Interviewer: A phenylalanine sits on an exposed strand, beside a helix, in our target, the Asp23/Gls24 family envelope stress response protein of Mycoplasmopsis synoviae.

The target sequence, possibly a single domain, is: MELTKIKQIFFEVISTIPGIVNINNINGGDKSARLLDRINVKKENEYLSFYVDIDILLGVNVSSLVQEVSQSLHFKFKSSKYKIKEISLFVSGVIYE

The starting nanobody is: QVQLVESGGGLVQAGGSLRLSCAASGSVSNILLMGWYRQAPGKQRELVAAINESNTKLYADSVKGRFTISRDNAKNTVYLQMNSLKPGDTAVYYCNLELLRGGESYDYWGQGTQVTVSS

The predicted pose of the binder on its target:
């Protein structure tokens, strides 16, 4: 499975999580970055590490958000050769409404 | 009952490092999340980092790339490695454990450990 496909799966998971309202550029404020370039996946043989910078809704339940991301991403790779080593979420903003 | 024992705080110069530890003991099962919050004088308590049992981590942007959270599931212990410390990191750091019992979520908090970063 190519890295681009892995990034697409990661983007799809993040985009469907209730309470995540924006995917920021993980390297800081470049608004011109393509959406797939805003996320980062590190591949070490069969081990995957996922990194994303997000804005969340004010009042979101943090443990629910972390668990939903965790469970959804693990489910997507369950039947693959890959094993998830780490998922890291960086929260840059908390958004009203 | 659940007891959280924090350690590793102290005084350090800017650019330095500290490692915080939080050991959970007692009736600790079905842990949803463990993590660290901090509160500076005159400010609200804020989330610093959190980790679940599957090594999914969440970080505040202000500590991105400088702090690393990890856990030892066998010891029910969470660690916060704090590198490149800045005066703005000065705060009381609180360990938090959230667990599920009977379908209800319960929060437990440590007493806090002071981290002071001098310029």

Numbering runs sequentially along each chain, with no antibody scheme. How do the two meet?

Designer: That residue is the target's Phe90. The nanobody's CDR2 pairs with its strand, backbone to backbone, and also reaches the helix around Val66. All these structures and binding effects come from prediction, not laboratory testing.

Interviewer: Take Lys57Ser in the nanobody's CDR2. Lys57 rests against the target's Glu86 and makes backbone hydrogen bonds with Ile87 and Leu89. Is it worth keeping?

Designer: No, predicted binding declines sharply, and the model cannot place the nanobody reliably. Serine can make the same backbone bonds, so lysine's length or positive charge probably matters beside the acidic Glu86.

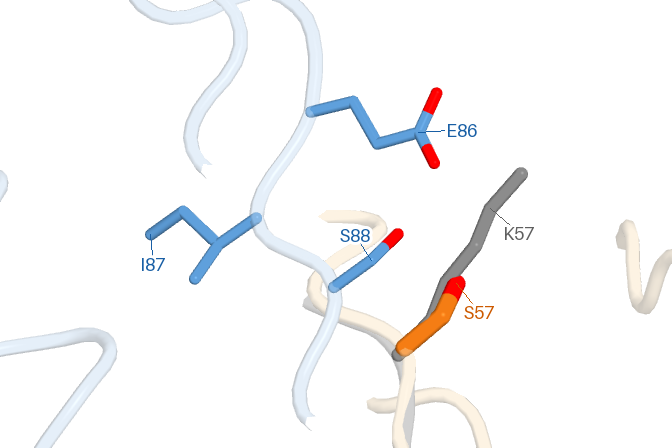
Lys57Ser on the earlier pose near Glu86, Ile87 and Ser88, with the old side chain gray, the new one orange and target residues blue. In every panel, a dashed line is a polar contact in that particular model; the description keeps to bonds found in a majority of the models.

Interviewer: Thr56Trp/Lys57Gln also changes the preceding threonine, which touches the target's Val66, Ser70 and Ile87 and hydrogen-bonds to Ser70. Does it gain or lose affinity?

Designer: It is predicted to lose a great deal, with no dependable arrangement. Tryptophan may crowd the space between helix and strand, while glutamine removes the charge. Either could be responsible.

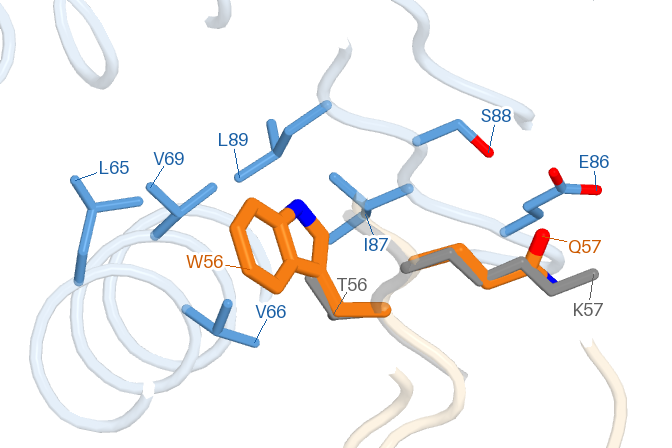
Thr56Trp/Lys57Gln on the earlier pose, near the target's Val66, Glu86 and Ile87.

Interviewer: In Asn55Val/Leu100Arg, CDR2's Asn55 hydrogen-bonds to the backbone of the target's Lys85 and Ile87, while CDR3's Leu100 has no lasting contact. Stronger or weaker?

Designer: Stronger, as modelled, so this becomes the current lead. Yet Val55 only grazes Ile87, and Arg100 makes no consistent contact. The nanobody's Asn52 also loses a hydrogen bond to Ser70, and Lys57 its packing against Glu86. Valine favors strands, which might help, but the contacts don't explain the gain, and neither substitution is isolated.

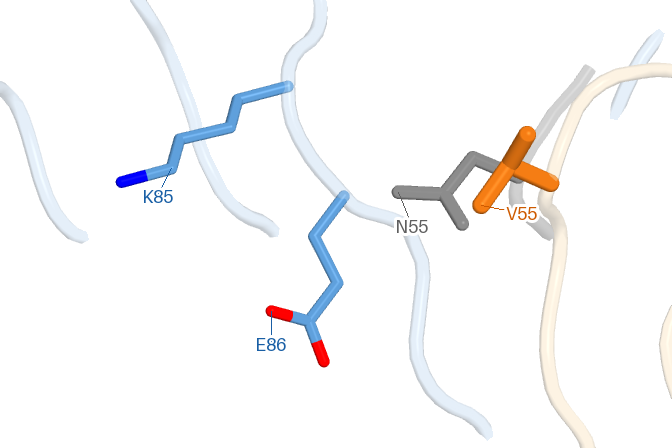
Asn55Val beside the target's Lys85 and Glu86.

Interviewer: CDR2's Tyr59 lies against the target's Phe90 and pairs with the backbone of Leu89 and Val91. What happens with Tyr59Asp?

Designer: Binding probably deteriorates badly, and the predicted complex becomes uncertain. I infer that Phe90 suits an aromatic partner, which a short, charged aspartate cannot imitate.

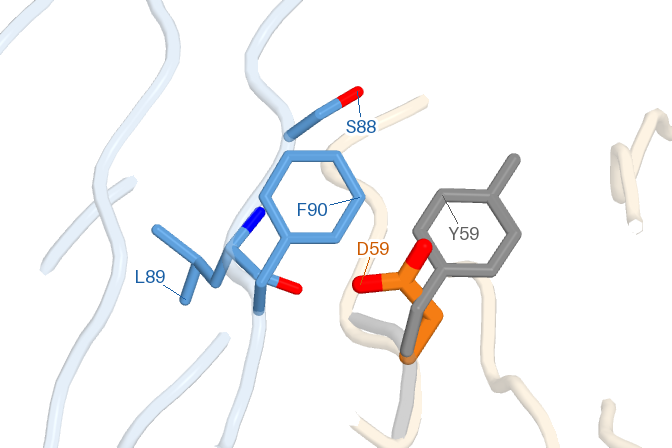
Tyr59Asp on the earlier pose, by the target's Ser88, Leu89 and Phe90.

Interviewer: Next door, Leu58 contacts the target's Val66, Leu89 and Val91. Would you keep Leu58Trp?

Designer: No, computed binding falls steeply, without a trustworthy docking position. Those residues form a hydrophobic patch between helix and strand, and tryptophan is probably too bulky to fit while the backbones stay paired.

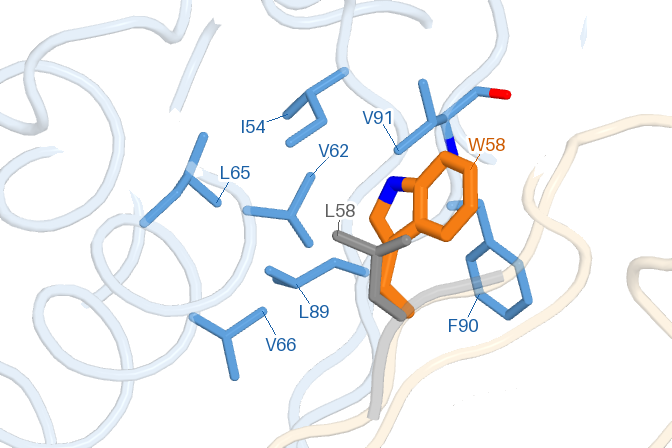
Leu58Trp on the earlier pose, among the target's Val62, Val66, Leu89 and Val91.

Interviewer: Asn52Ser/Tyr59Met replaces the CDR2 asparagine touching the target's Val66 and the tyrosine against Phe90. Is affinity gained or lost?

Designer: Much is lost in the prediction, which settles on no clear placement. Serine has less reach toward the helix, and methionine is hydrophobic but has no ring. Both are plausible costs.

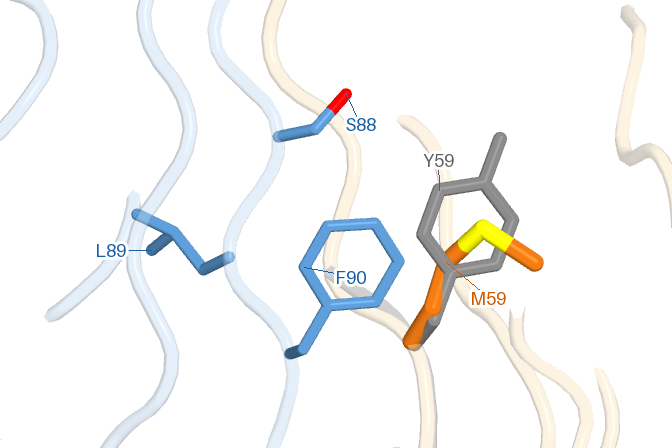
Tyr59Met near the target's Ser88, Leu89 and Phe90.

Interviewer: Leu58Gly removes the side chain that meets the target's Val66, Leu89 and Val91. Is that a stronger or weaker binder?

Designer: Far weaker by prediction, with its position unresolved. Glycine probably leaves the patch unfilled and loosens the strand. Together with tryptophan, it suggests a need for a medium-sized side chain.

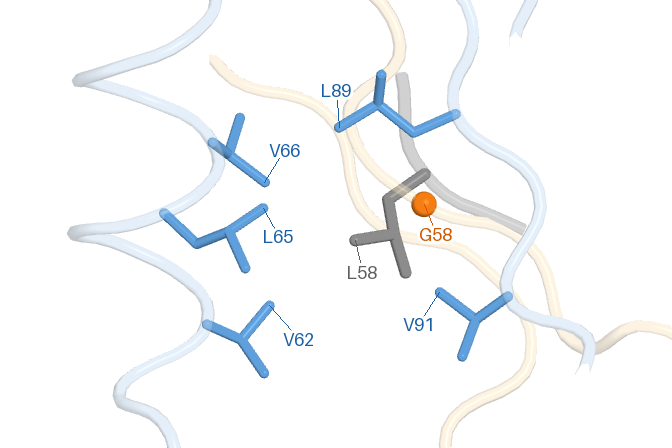
Leu58Gly on the earlier pose, facing the target's Val66, Leu89 and Val91.

Interviewer: In CDR2, Glu53 has no regular contact and Val55 brushes the target's Ile87. What does Glu53Ser/Val55Asp do?

Designer: Predicted binding deteriorates greatly, and no convincing complex emerges. Aspartate is a poor strand former and could be repelled by the target's Glu86, though the serine may contribute too.

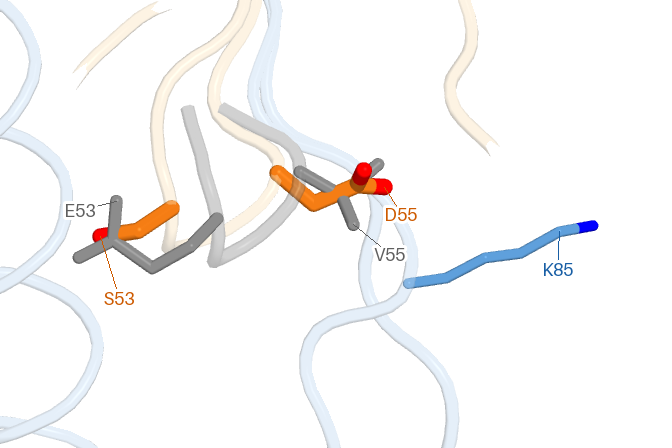
Glu53Ser/Val55Asp on the earlier pose, near the target's Lys85.

Interviewer: And Leu58Ile, at that same leucine facing the target's Val66, Leu89 and Val91? Is it worth adopting?

Designer: Yes, modelled binding improves, and it joins the current lead. Ile58 keeps all three contacts and adds the target's Val62. Isoleucine has leucine's volume but branches nearer the backbone, which likely suits both the strand and the shape of the patch.

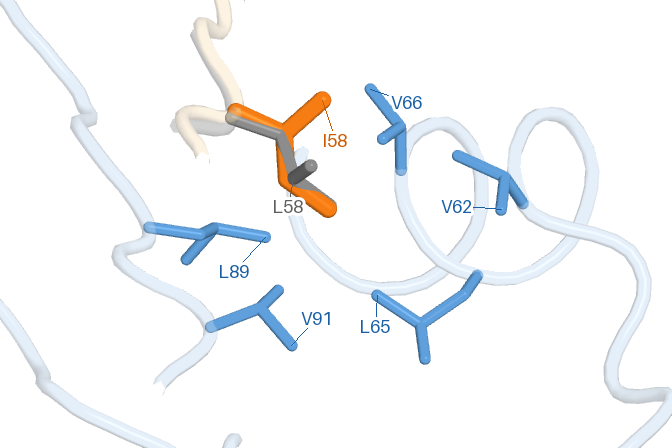
Leu58Ile among the target's Val62, Val66, Leu89 and Val91.

Interviewer: Thr56Ala/Lys57Pro alters the threonine bonded to the target's Ser70 and the lysine paired with Ile87 and Leu89. Does affinity rise or fall?

Designer: The expected affinity drops heavily, and the binding mode is unclear. Proline lacks the backbone amide hydrogen that strand pairing needs, and alanine gives up the hydroxyl and some bulk. Either might suffice.

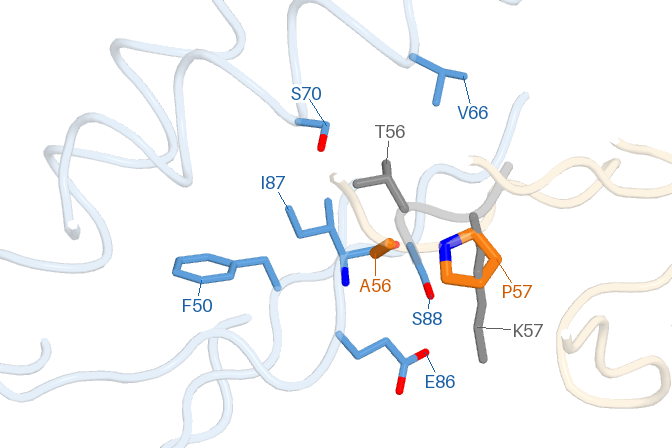
Thr56Ala/Lys57Pro on the earlier pose, near the target's Val66, Ser70, Glu86 and Ile87.

Interviewer: In CDR1, Leu32 skims the target's Ser63 and Gln67, while Leu33 sits against Val62, Ser63 and Val66. Is Leu32Gln/Leu33Glu stronger or weaker?

Designer: Much weaker in the model, which finds no reliable fit. Putting a charge against the helix's valines looks costly, although this pair doesn't isolate the glutamate.

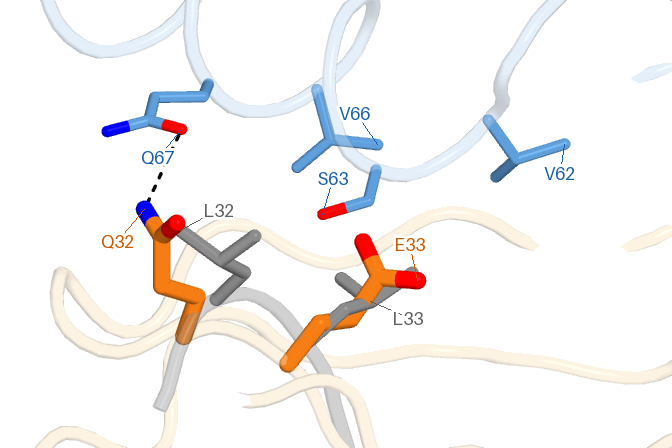
Leu32Gln/Leu33Glu by the target's Val62, Ser63, Val66 and Gln67.

Interviewer: What happens with Asn52Thr alone, where the asparagine touches the target's Val66?

Designer: Predicted binding deteriorates sharply. Thr52 still touches Val66, but the nanobody shifts. Its Leu33 loses Val66, and its Glu98 loses a hydrogen bond to the target's Ser63. Asparagine's shape and amide may help seat the helix in a way that neither threonine nor serine reproduces.

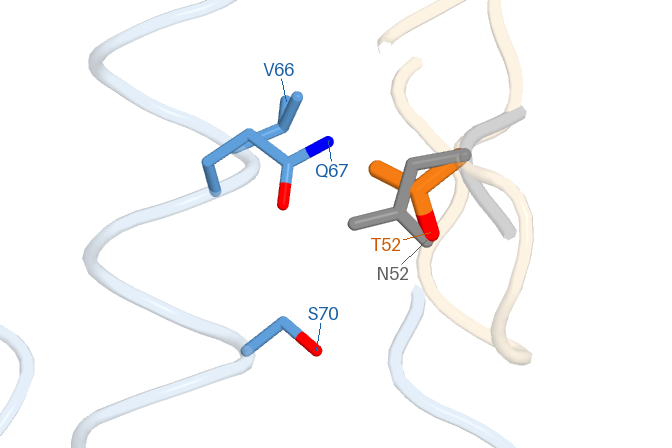
Asn52Thr near the target's Val66, Gln67 and Ser70.

Interviewer: Lys57Asp/Glu98Pro changes the strand-pairing lysine and that CDR3 glutamate bonded to the target's Ser63. Should it stay?

Designer: No, computed binding declines severely, leaving the placement in doubt. Aspartate puts a negative charge near the target's Glu86, while proline cannot make the Ser63 bond and may distort CDR3. I can't divide the blame.

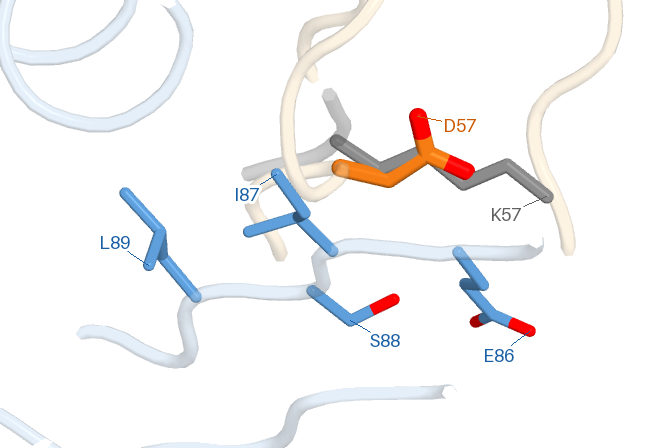
Lys57Asp on the earlier pose, near the target's Glu86, Ile87 and Leu89.

Interviewer: Glu104Leu/Asp107Asn replaces two CDR3 residues that have no persistent target contact. Is affinity gained or lost?

Designer: It is predicted to gain, and both substitutions enter the current lead. Neither new residue holds a contact, but the nanobody's Val55 now rests against the target's Ile84 and Lys85, while Leu33 lets go of Val62. Removing two negative charges might act indirectly. The contacts don't show how, or which substitution matters.

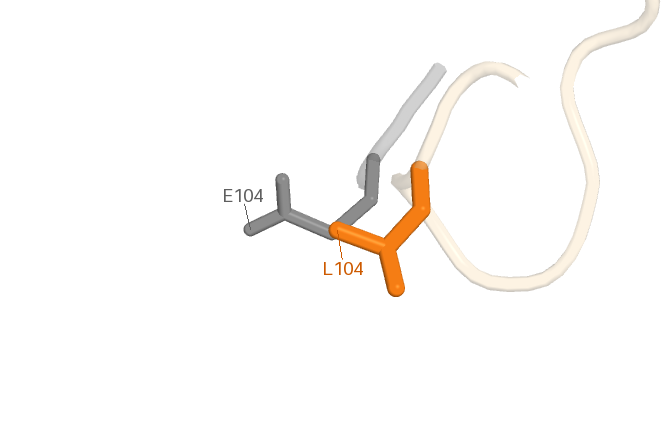
Glu104Leu, with no target residue close enough to draw.

Interviewer: Consider Thr56Trp by itself, replacing the threonine against the target's Val66, Ser70 and Ile87. Stronger or weaker?

Designer: Far weaker as computed, with no secure docking. So tryptophan does harm even with Lys57 intact, presumably by overfilling a narrow space and forfeiting the bond to Ser70.

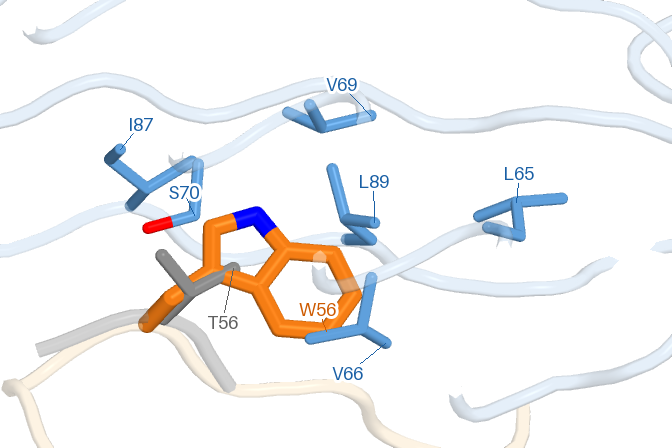
Thr56Trp on the earlier pose, among the target's Val66, Ser70, Ile87 and Leu89.

Interviewer: What about Thr56Arg/Tyr59Leu, changing that threonine and the tyrosine on the target's Phe90?

Designer: Binding probably deteriorates greatly, and the model offers no credible complex. Arginine is long and charged for so tight a space, and leucine, like methionine, lacks a ring. Both fit the earlier pattern, though their effects are mixed here.

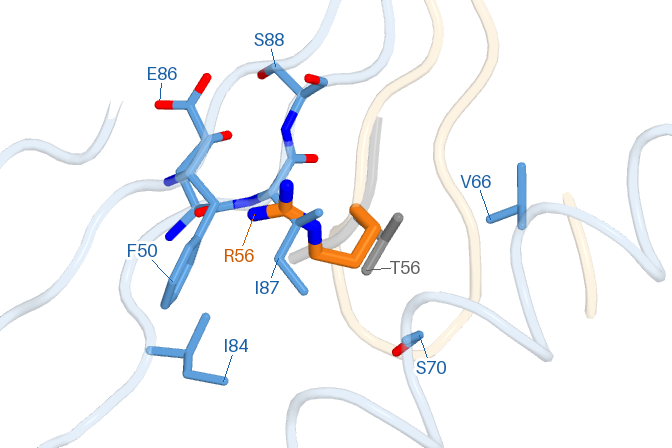
Thr56Arg on the earlier pose, near the target's Val66, Ser70 and Ile87.

Interviewer: Leu32Gln/Thr56Val changes the leucine lightly touching the target's Ser63 and Gln67, and the threonine bonded to Ser70. Is it worth keeping?

Designer: No, predicted binding declines, though less drastically. Val56 retains the packing against Val66, Ser70 and Ile87 but loses the hydrogen bond, and Gln32 has no stable contact. The nanobody's Leu33 regains Val62, but Val55 loses Ile84, and Asn52 loses the bonds it makes to Gln67 and Ser70 in the current lead. Valine is nearly threonine's shape, so I suspect the missing hydroxyl, without excluding Gln32.

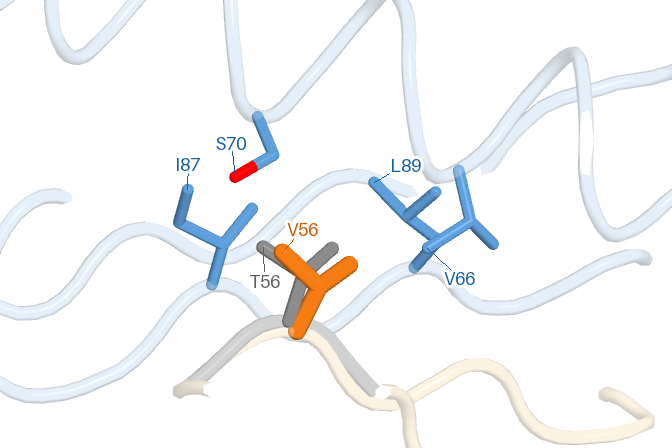
Thr56Val among the target's Val66, Ser70, Ile87 and Leu89.

Interviewer: CDR1's Ile31 has no sustained contact with the target. Does Ile31Val gain or lose affinity?

Designer: Neither; predicted affinity is about the same, so the current lead stands. Val31 also stays clear of the target, and trimming one methyl group there probably matters little.

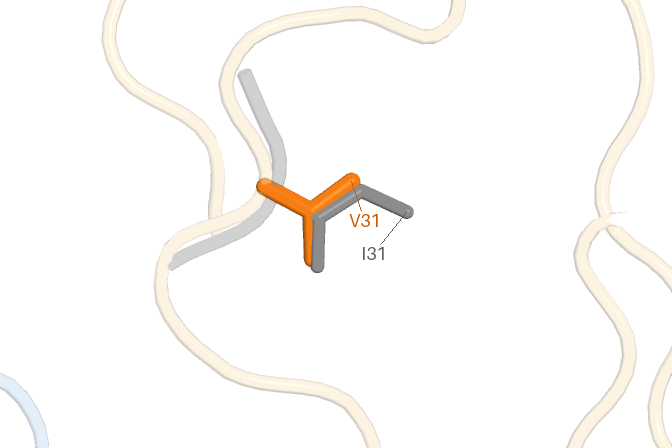
Ile31Val, with no target residue within drawing distance.

Interviewer: Which design comes out best overall?

Designer: The one carrying Asn55Val/Leu58Ile/Leu100Arg/Glu104Leu/Asp107Asn. It is predicted to bind far better than the start, with a confidently modelled interface.

Its sequence is: QVQLVESGGGLVQAGGSLRLSCAASGSVSNILLMGWYRQAPGKQRELVAAINESVTKIYADSVKGRFTISRDNAKNTVYLQMNSLKPGDTAVYYCNLELRRGGLSYNYWGQGTQVTVSS

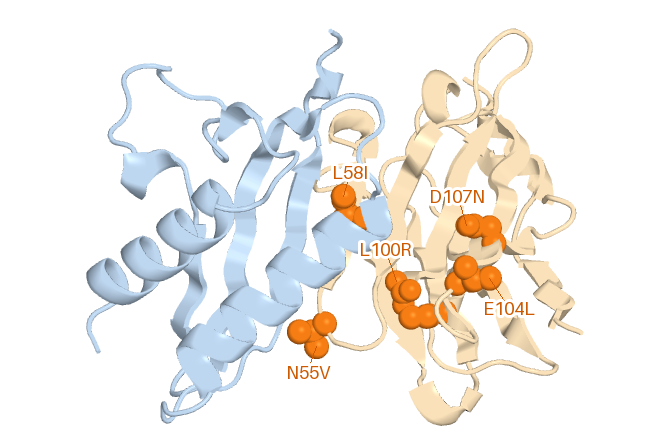
The whole final complex, with the target pale blue, the nanobody pale orange and side chains that differ from the start as orange spheres.

Interviewer: What does this target want from a binder?

Designer: The predictions favor a CDR2 strand paired with the target's Ile87, Leu89 and Val91. Along that binder strand, they favor small, hydroxyl-bearing Thr56 toward the target's Ser70, long, positive Lys57 beside Glu86, medium-sized, branched Ile58 in the hydrophobic patch, and aromatic Tyr59 against Phe90. Val55 and the less acidic CDR3 belong to the best design, but their substitutions are only assessed in pairs.

On the target's helix, the modelled interface uses the binder's Leu33 and Asn52 against Val66, with hydrogen bonds from Asn52 to Gln67 and Ser70 and from Glu98 to Ser63. In the framework, Asp61 bonds to the target's Val91 and Ser92, and Lys64 forms a salt bridge with its Asp53, though neither is varied.

In the binder, the predictions argue against bulk at 56 or 58, glycine at 58, and replacing Asn52, Lys57 or Tyr59. With less certainty, they also disfavor proline in the paired strand and acidic side chains facing the target's valines or Glu86.